# Side-chain replacements in a nanobody against a Halpernia DUF4369 protein

The starting design is a 126-residue nanobody modelled against a DUF4369 domain-containing protein from Halpernia, possibly just one domain of it. All structures and binding outcomes here come from computation, and none has been measured.

Target: MKFLFISLFLVLCSCKTNGDEQARAYIEGKITTSLSTNLVELQLKSENVLISKTTLDPSKNFVLSGPLLGKTFFLVSNQKIKKFTASAILKISKDSLILEFPAGKTYINDLELTLNK

Starting nanobody: QVQLVESGGGLVQAGGSLRLSCAASGNIANALIMGWYRQTPGSQRELVATIFRRGNRFAGNTNYVDSVKGRFTISGDNAKNTVYLQMSSLKPEDTAVYYCNLFLLNLGRGEVYDYWGQGTQVTVSS

This is the structural model for those sequences.
């Protein structure tokens, strides 16, 4: 089964709620790693709050999506990120565990990560 | 268009159990993710659990925040368009307003919708 549902869309962030409207982060990507996939966990955080989490499955494709609480958000990996590619310019932390997404880059469908053992 | 109604909250003693329900009305055929978030006064709304949908059915992957793993279970009822949060071994730190969330993605129309319920209070007394 294919876990990458969006490869070619520019997706508008249009959110409806019963109580309020809220922007949303949506990240699709794939991972290259020699680690067993059950050892890889990715999180999204906004305003230092966990908004999405996934454990990598055997396809090594992933989706992370959650409500934004501020203008920027972070992808947090439990494994070091050796390299990454995306159409957006992202910042990586000194310990290579965190990618920072700048304001306005809430939908990314082409993130590729290479994780160290 | 889509409305989410939570129920099942209330007051319970530590160690007890509650089952939260979130009934979705409207067309949720393209809903990709449903989940539960919780919020305490003075804090931001945080993830509790998510469940993915495939082919208009609750199936596939579930995810939990570490603090509830082994105690909470998210599940869905396809016939009722309802997601549940079974909470067991409740602790005072689980006290919060619990919100249902539905993320709808329509690939054919490029539509993205994020729906929230109004919340249900869970209070765990020590």
């Amino acid at each position: 089964m294919k876990f990458l549902f969006i490869s070619l869309f520019l997706v508008l962030c249009s959110c409806k709620t019963n109580g309020d409207e809220q922007a949303r982060a949506y990240i699709e990507g794939k991972i290259t790693t020699s680690l067993s996939t059950n050892l890889v966990e990715l999180q999204l955080k906004s305003e230092n709050v966990l908004i999405s989490k996934t454990t990598l499955d055997p396809s090594k494709n992933f989706v992370l999506s959650g409500p934004l609480l501020g203008k920027t958000f972070f992808l947090v990996s439990n494994q070091k990120i050796k390299k990454f590619t995306a159409s957006a310019i992202l910042k990586i932390s000194k310990d290579s565990l965190i990618l920072e997404f700048p304001a306005g880059k809430t939908y990314i469908n082409d993130l590729e990560l290479t994780l160290n053992k | 268009q889509v409305q989410l109604v939570e129920s099942g909250g209330g007051l319970v003693q530590a160690g007890g159990s509650l089952r939260l329900s979130c009934a979705a009305s409207g067309n949720i055929a393209n809903a990709l993710i449903m989940g539960w978030y919780r919020q305490t006064p003075g804090s931001q709304r945080e993830l509790v659990a998510t469940i993915f949908r495939r082919g208009n059915r609750f199936a596939g992957n579930t995810n939990y925040v570490d603090s509830v793993k082994g105690r909470f279970t998210i599940s869905g009822d396809n016939a009722k368009n309802t997601v549940y949060l079974q909470m067991s071994s409740l602790k005072p730190e689980d006290t919060a307003v619990y919100y249902c969330n539905l993320f709808l993605l329509n690939l054919g129309r490029g539509e993205v919708y994020d729906y929230w319920g109004q919340g249900t209070q869970v209070t765990v007394s020590s």

Numbering is sequential along each chain, not by an antibody scheme. The binder's framework lies along target strand residues V49 to K53, with binder L47 making a backbone hydrogen bond to L50 and binder D66 a salt bridge to K53. In CDR3, binder N101, F103 and D114 gather around target R24, while binder L32, F103 and L105 rest against target Y26.

Every replacement is in the binder, and each candidate is compared with the parent sequence, the best design so far.

## L105→Y, V112→L and Y115→S

Computed binding goes down sharply. These CDR3 replacements enlarge L105, which sits against target Y26, and alter two residues that only graze the target. No reliable pose emerges, so contacts cannot explain the loss.

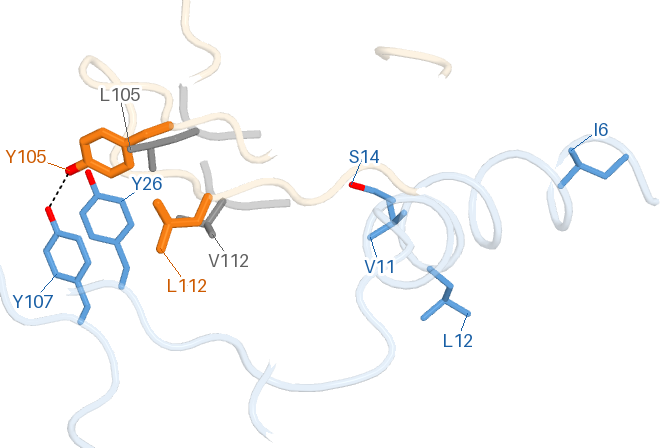
V112→L and L105→Y are shown with target S14, Y26 and Y107, with old side chains gray, new ones orange and target residues blue. The close-ups each come from a single predicted structure, whose polar contacts are dashed; only those that persist from model to model count as bonds in the text.

## R54→K, F103→E and V112→I

This set is predicted to destabilize the complex greatly. R54 in CDR2 has no lasting target contact and V112 very little, but F103 lies against target R24, Y26 and S65. Swapping its ring for a charge may be costly, though the candidate has no dependable pose to check.

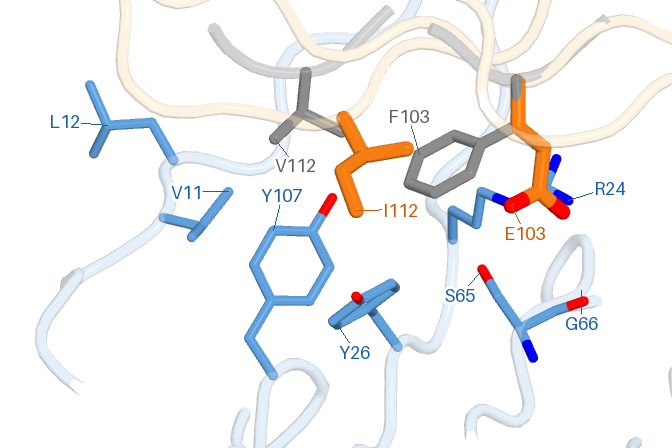
V112→I and F103→E are overlaid on the parent pose near target R24, Y26 and S65.

## Y113→F

Computed binding is essentially unchanged. The CDR3 tyrosine leans on target K16, whereas the phenylalanine finds no steady partner and the pose shifts. That contact seems dispensable, and the parent sequence stays.

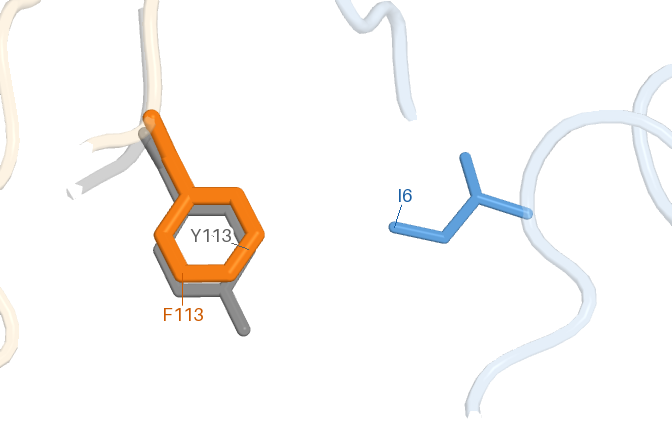
Y113→F is shown with target I6, with the old binder laid onto the new pose.

## F52→W, F103→A and D114→S

The calculation strongly favors this candidate, which becomes the parent sequence. W52 in CDR2 keeps the contact with target V63. A103 retains only target R24, giving up Y26 and S65. S114 trades the salt bridge to R24 for a hydrogen bond and pairs its backbone with target Q22.

The pose shifts: binder V112 now meets target R24 and Y26 and forms a backbone hydrogen bond with R24, while binder N63 leaves target K53 and binder L105 leaves Y26. Smaller side chains may let CDR3 settle against the target's backbone, but no single replacement can take the credit.

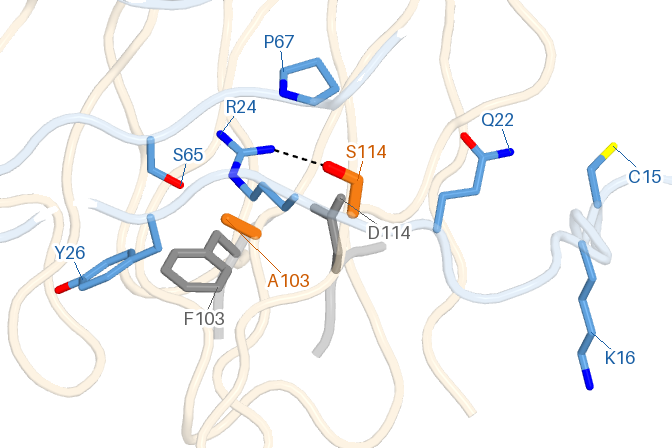
D114→S and F103→A are shown with target Q22, R24, Y26 and S65.

## V112→I

This replacement is expected to hurt. Isoleucine keeps valine's contacts with target Y26 and Y107 but loses both the packing and the backbone hydrogen bond with R24. Binder L32 also leaves Y26. The extra methyl group probably crowds a snug site.

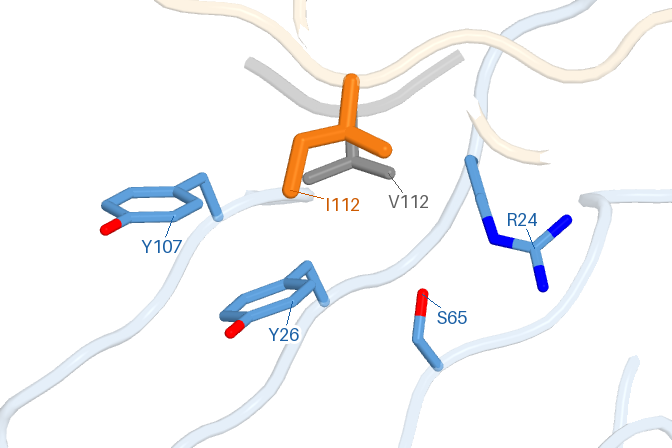
V112→I is shown among target R24, Y26, S65 and Y107.

## Y115→F

The calculation shows no real preference, so the tyrosine stays. Removing its hydroxyl costs a hydrogen bond to target E21, while the ring lies along target loop residues G19, D20 and E21. Either the bond is worth little or the packing offsets it.

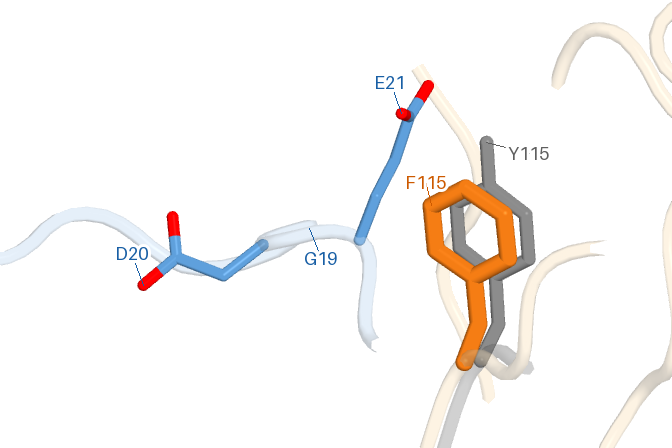
Y115→F is shown beside target G19, D20 and E21.

## N101→Q, A103→M and S114→E

The combination is computed to be highly unfavorable. All three parent residues contact target R24, with N101 and S114 hydrogen bonding to it, and each replacement is longer. Crowding is plausible, but no trustworthy pose is available to confirm it.

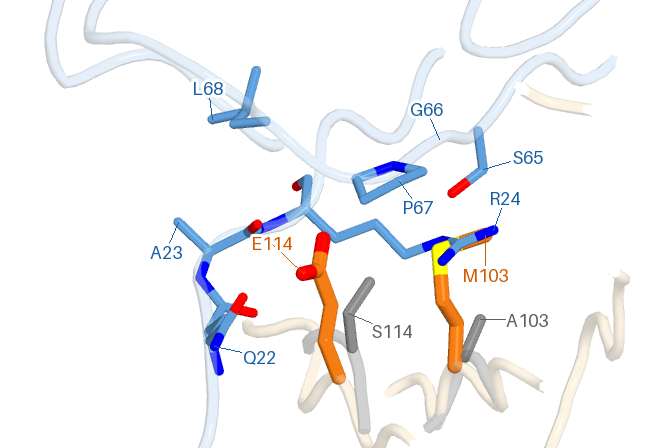
S114→E and A103→M are overlaid on the parent pose near target Q22, R24 and S65.

## I33→Q

Computed binding goes up, and Q33 is carried forward. The CDR1 isoleucine only brushes target R24 and S65, whereas glutamine hydrogen bonds to R24. An amide oxygen is a natural acceptor for arginine, which likely explains the gain. Binder W52 also picks up target S65, and binder L47 reaches target K53.

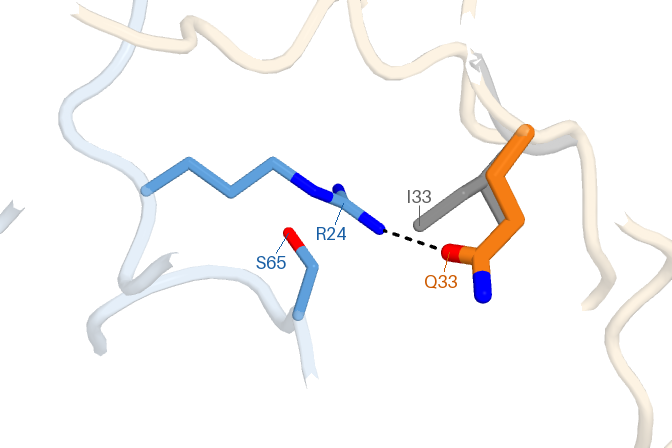
I33→Q is shown with target R24 and S65.

## A103→P, G110→E and Y115→H

These replacements are expected to hurt badly. In the parent, A103 touches target R24, G110 skims Y107, and Y115 rests on G19 and E21. Adding proline and removing glycine could both strain CDR3, but with no settled pose the cause remains open.

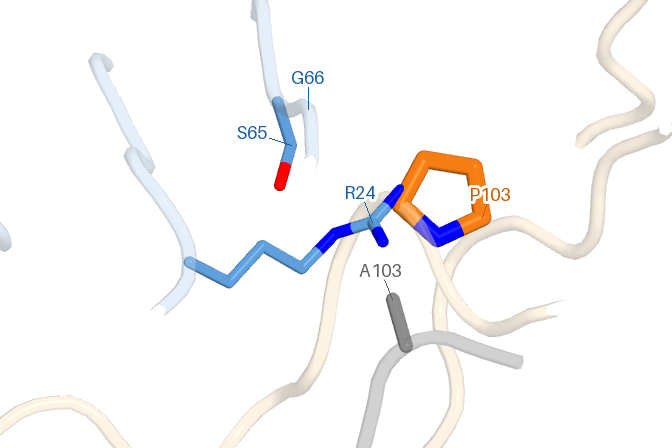
A103→P is overlaid on the parent pose near target R24, S65 and G66.

## W52→L, A103→E and V112→Q

The calculation strongly disfavors this set. E103 gains a salt bridge to target R24 and a hydrogen bond to S65, and Q112 hydrogen bonds to target T106. However, L52 loses tryptophan's hold on target Y26, V63, L64 and S65, and Q112 gives up Y26, Y107 and the backbone bond to R24. Binder Q33 also turns from R24 to the S65 backbone. The new polar contacts apparently cannot repay these losses.

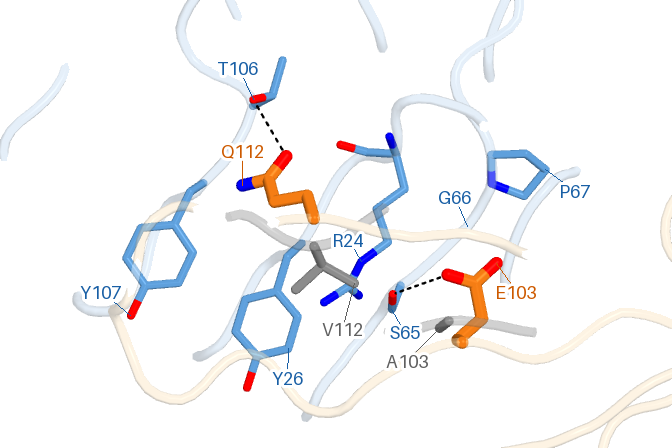
V112→Q and A103→E are shown with target R24, Y26, S65, T106 and Y107.

## G110→R, V112→I and S114→H

Computed binding falls steeply, and the pose is unresolved. The set enlarges G110 near target Y107 and both residues that pair with the target's backbone at Q22 and R24. V112→I is disfavored alone in an earlier parent, so it may contribute here.

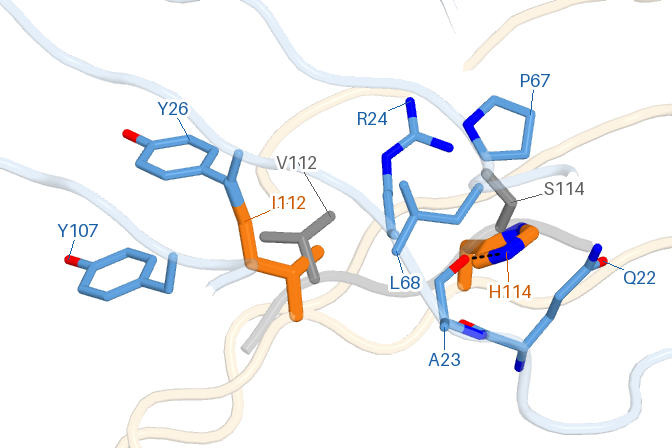
S114→H and V112→I are overlaid on the parent pose near target Q22, R24, Y26 and Y107.

## Y115→T

The predicted effect is about neutral, and the parent sequence is kept. Tyrosine sits against target G19 and E21, while threonine hardly reaches D20 and E21. As with Y115→F, this suggests the side chain contributes little.

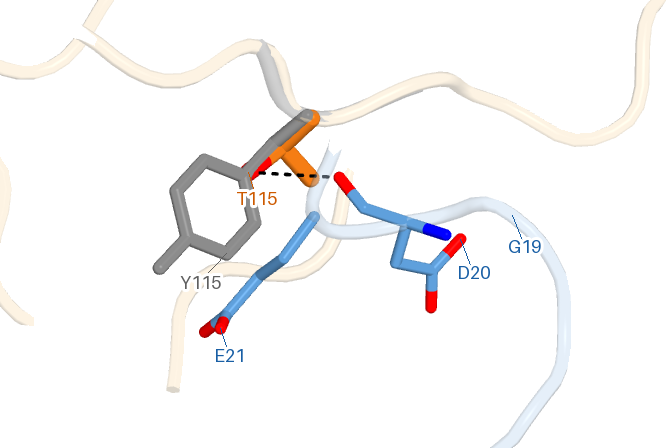
Y115→T is shown beside target G19, D20 and E21.

## L32→H, S114→F and Y115→D

A large destabilization of the complex is predicted. The set changes the leucine against target Y26, puts a ring where serine bonds to R24, and brings a negative charge toward acidic target D20 and E21. Any of these could matter, and no credible pose separates them.

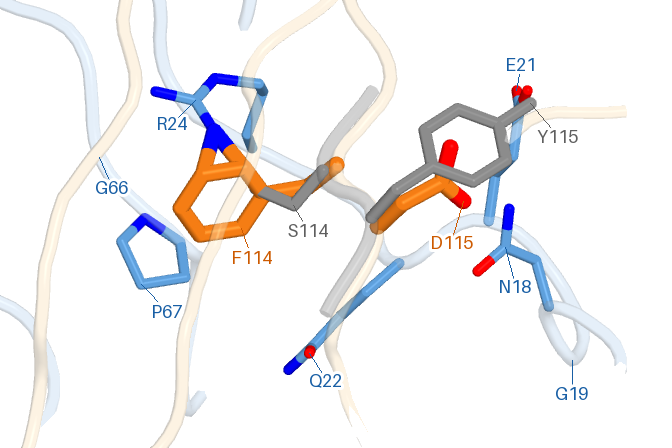
S114→F and Y115→D are overlaid on the parent pose near target G19, E21, Q22 and R24.

## W52→I

On its own, this replacement is computed to be very unfavorable. Tryptophan spans target Y26, V63, L64 and S65, but isoleucine reaches only V63. Binder L47 and V65 also lose their backbone bond and packing, respectively, with target L50, despite new contacts elsewhere. A broad ring seems to cover this strand surface in a way a smaller aliphatic group cannot.

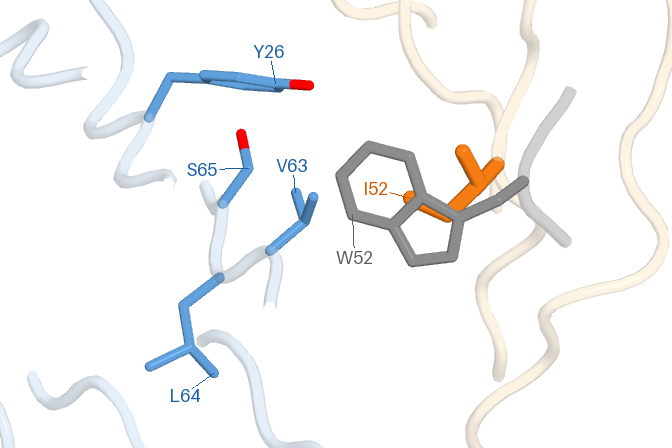
W52→I is shown against target Y26, V63, L64 and S65.

## L105→F, L107→P and Y113→F

Together these are predicted to stabilize the complex, giving a new parent sequence. Their own contacts hardly change: residue 105 grazes target Y107, residue 107 stays clear, and residue 113 rests on target E21. Elsewhere, binder R109 gains a salt bridge to E21 and binder W116 loses a hydrogen bond to target Q22. Proline may help shape the loop, but the replacements are not separated in this parent.

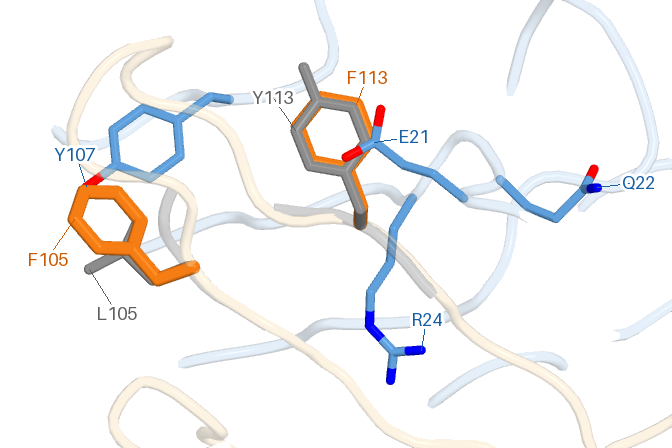
Y113→F and L105→F are shown with target E21, Q22, R24 and Y107.

## N101→K, E111→T and F113→I

Computed binding drops a long way. Lysine puts a positive charge where asparagine hydrogen bonds to target R24, so repulsion is possible. The other replacements alter a faint contact with target T106 and Y107 and remove the ring beside E21. The pose is too uncertain to assign blame.

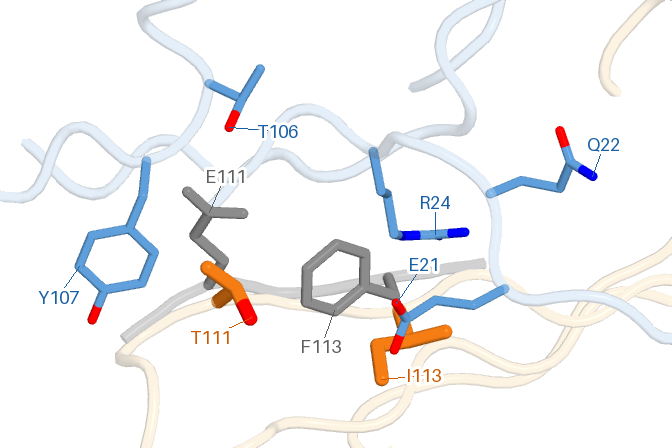
E111→T and F113→I are overlaid on the parent pose near target E21, R24, T106 and Y107.

## What this target wants from a binder

The best design carries I33→Q, F52→W, F103→A, L105→F, L107→P, Y113→F and D114→S. The calculation strongly favors it over the start and models its interface with confidence.

Final nanobody: QVQLVESGGGLVQAGGSLRLSCAASGNIANALQMGWYRQTPGSQRELVATIWRRGNRFAGNTNYVDSVKGRFTISGDNAKNTVYLQMSSLKPEDTAVYYCNLALFNPGRGEVFSYWGQGTQVTVSS

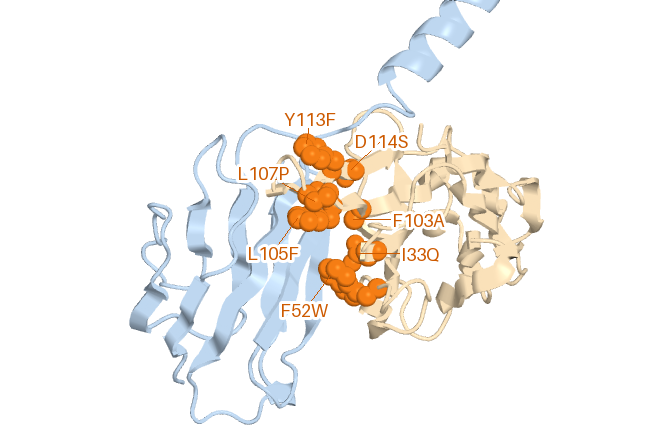
The final complex is shown with the target pale blue, the binder pale orange and side chains that differ from the start as orange spheres.

The predictions favor surrounding target R24 with neutral hydrogen-bonding groups at binder Q33, N101 and S114, and compact side chains at A103 and V112. They favor tryptophan at binder position 52, across target Y26, V63 and S65. Binder R109 pairs with target E21, while position 115 tolerates tyrosine, phenylalanine or threonine. The framework contacts along target V49 to K53, including binder L47 and D66, persist but are never varied.

The clearest things to avoid are a smaller aliphatic residue at 52 and extra bulk at 112. Larger or charged residues at 101, 103 and 114 also look risky, although that evidence comes only from combined replacements.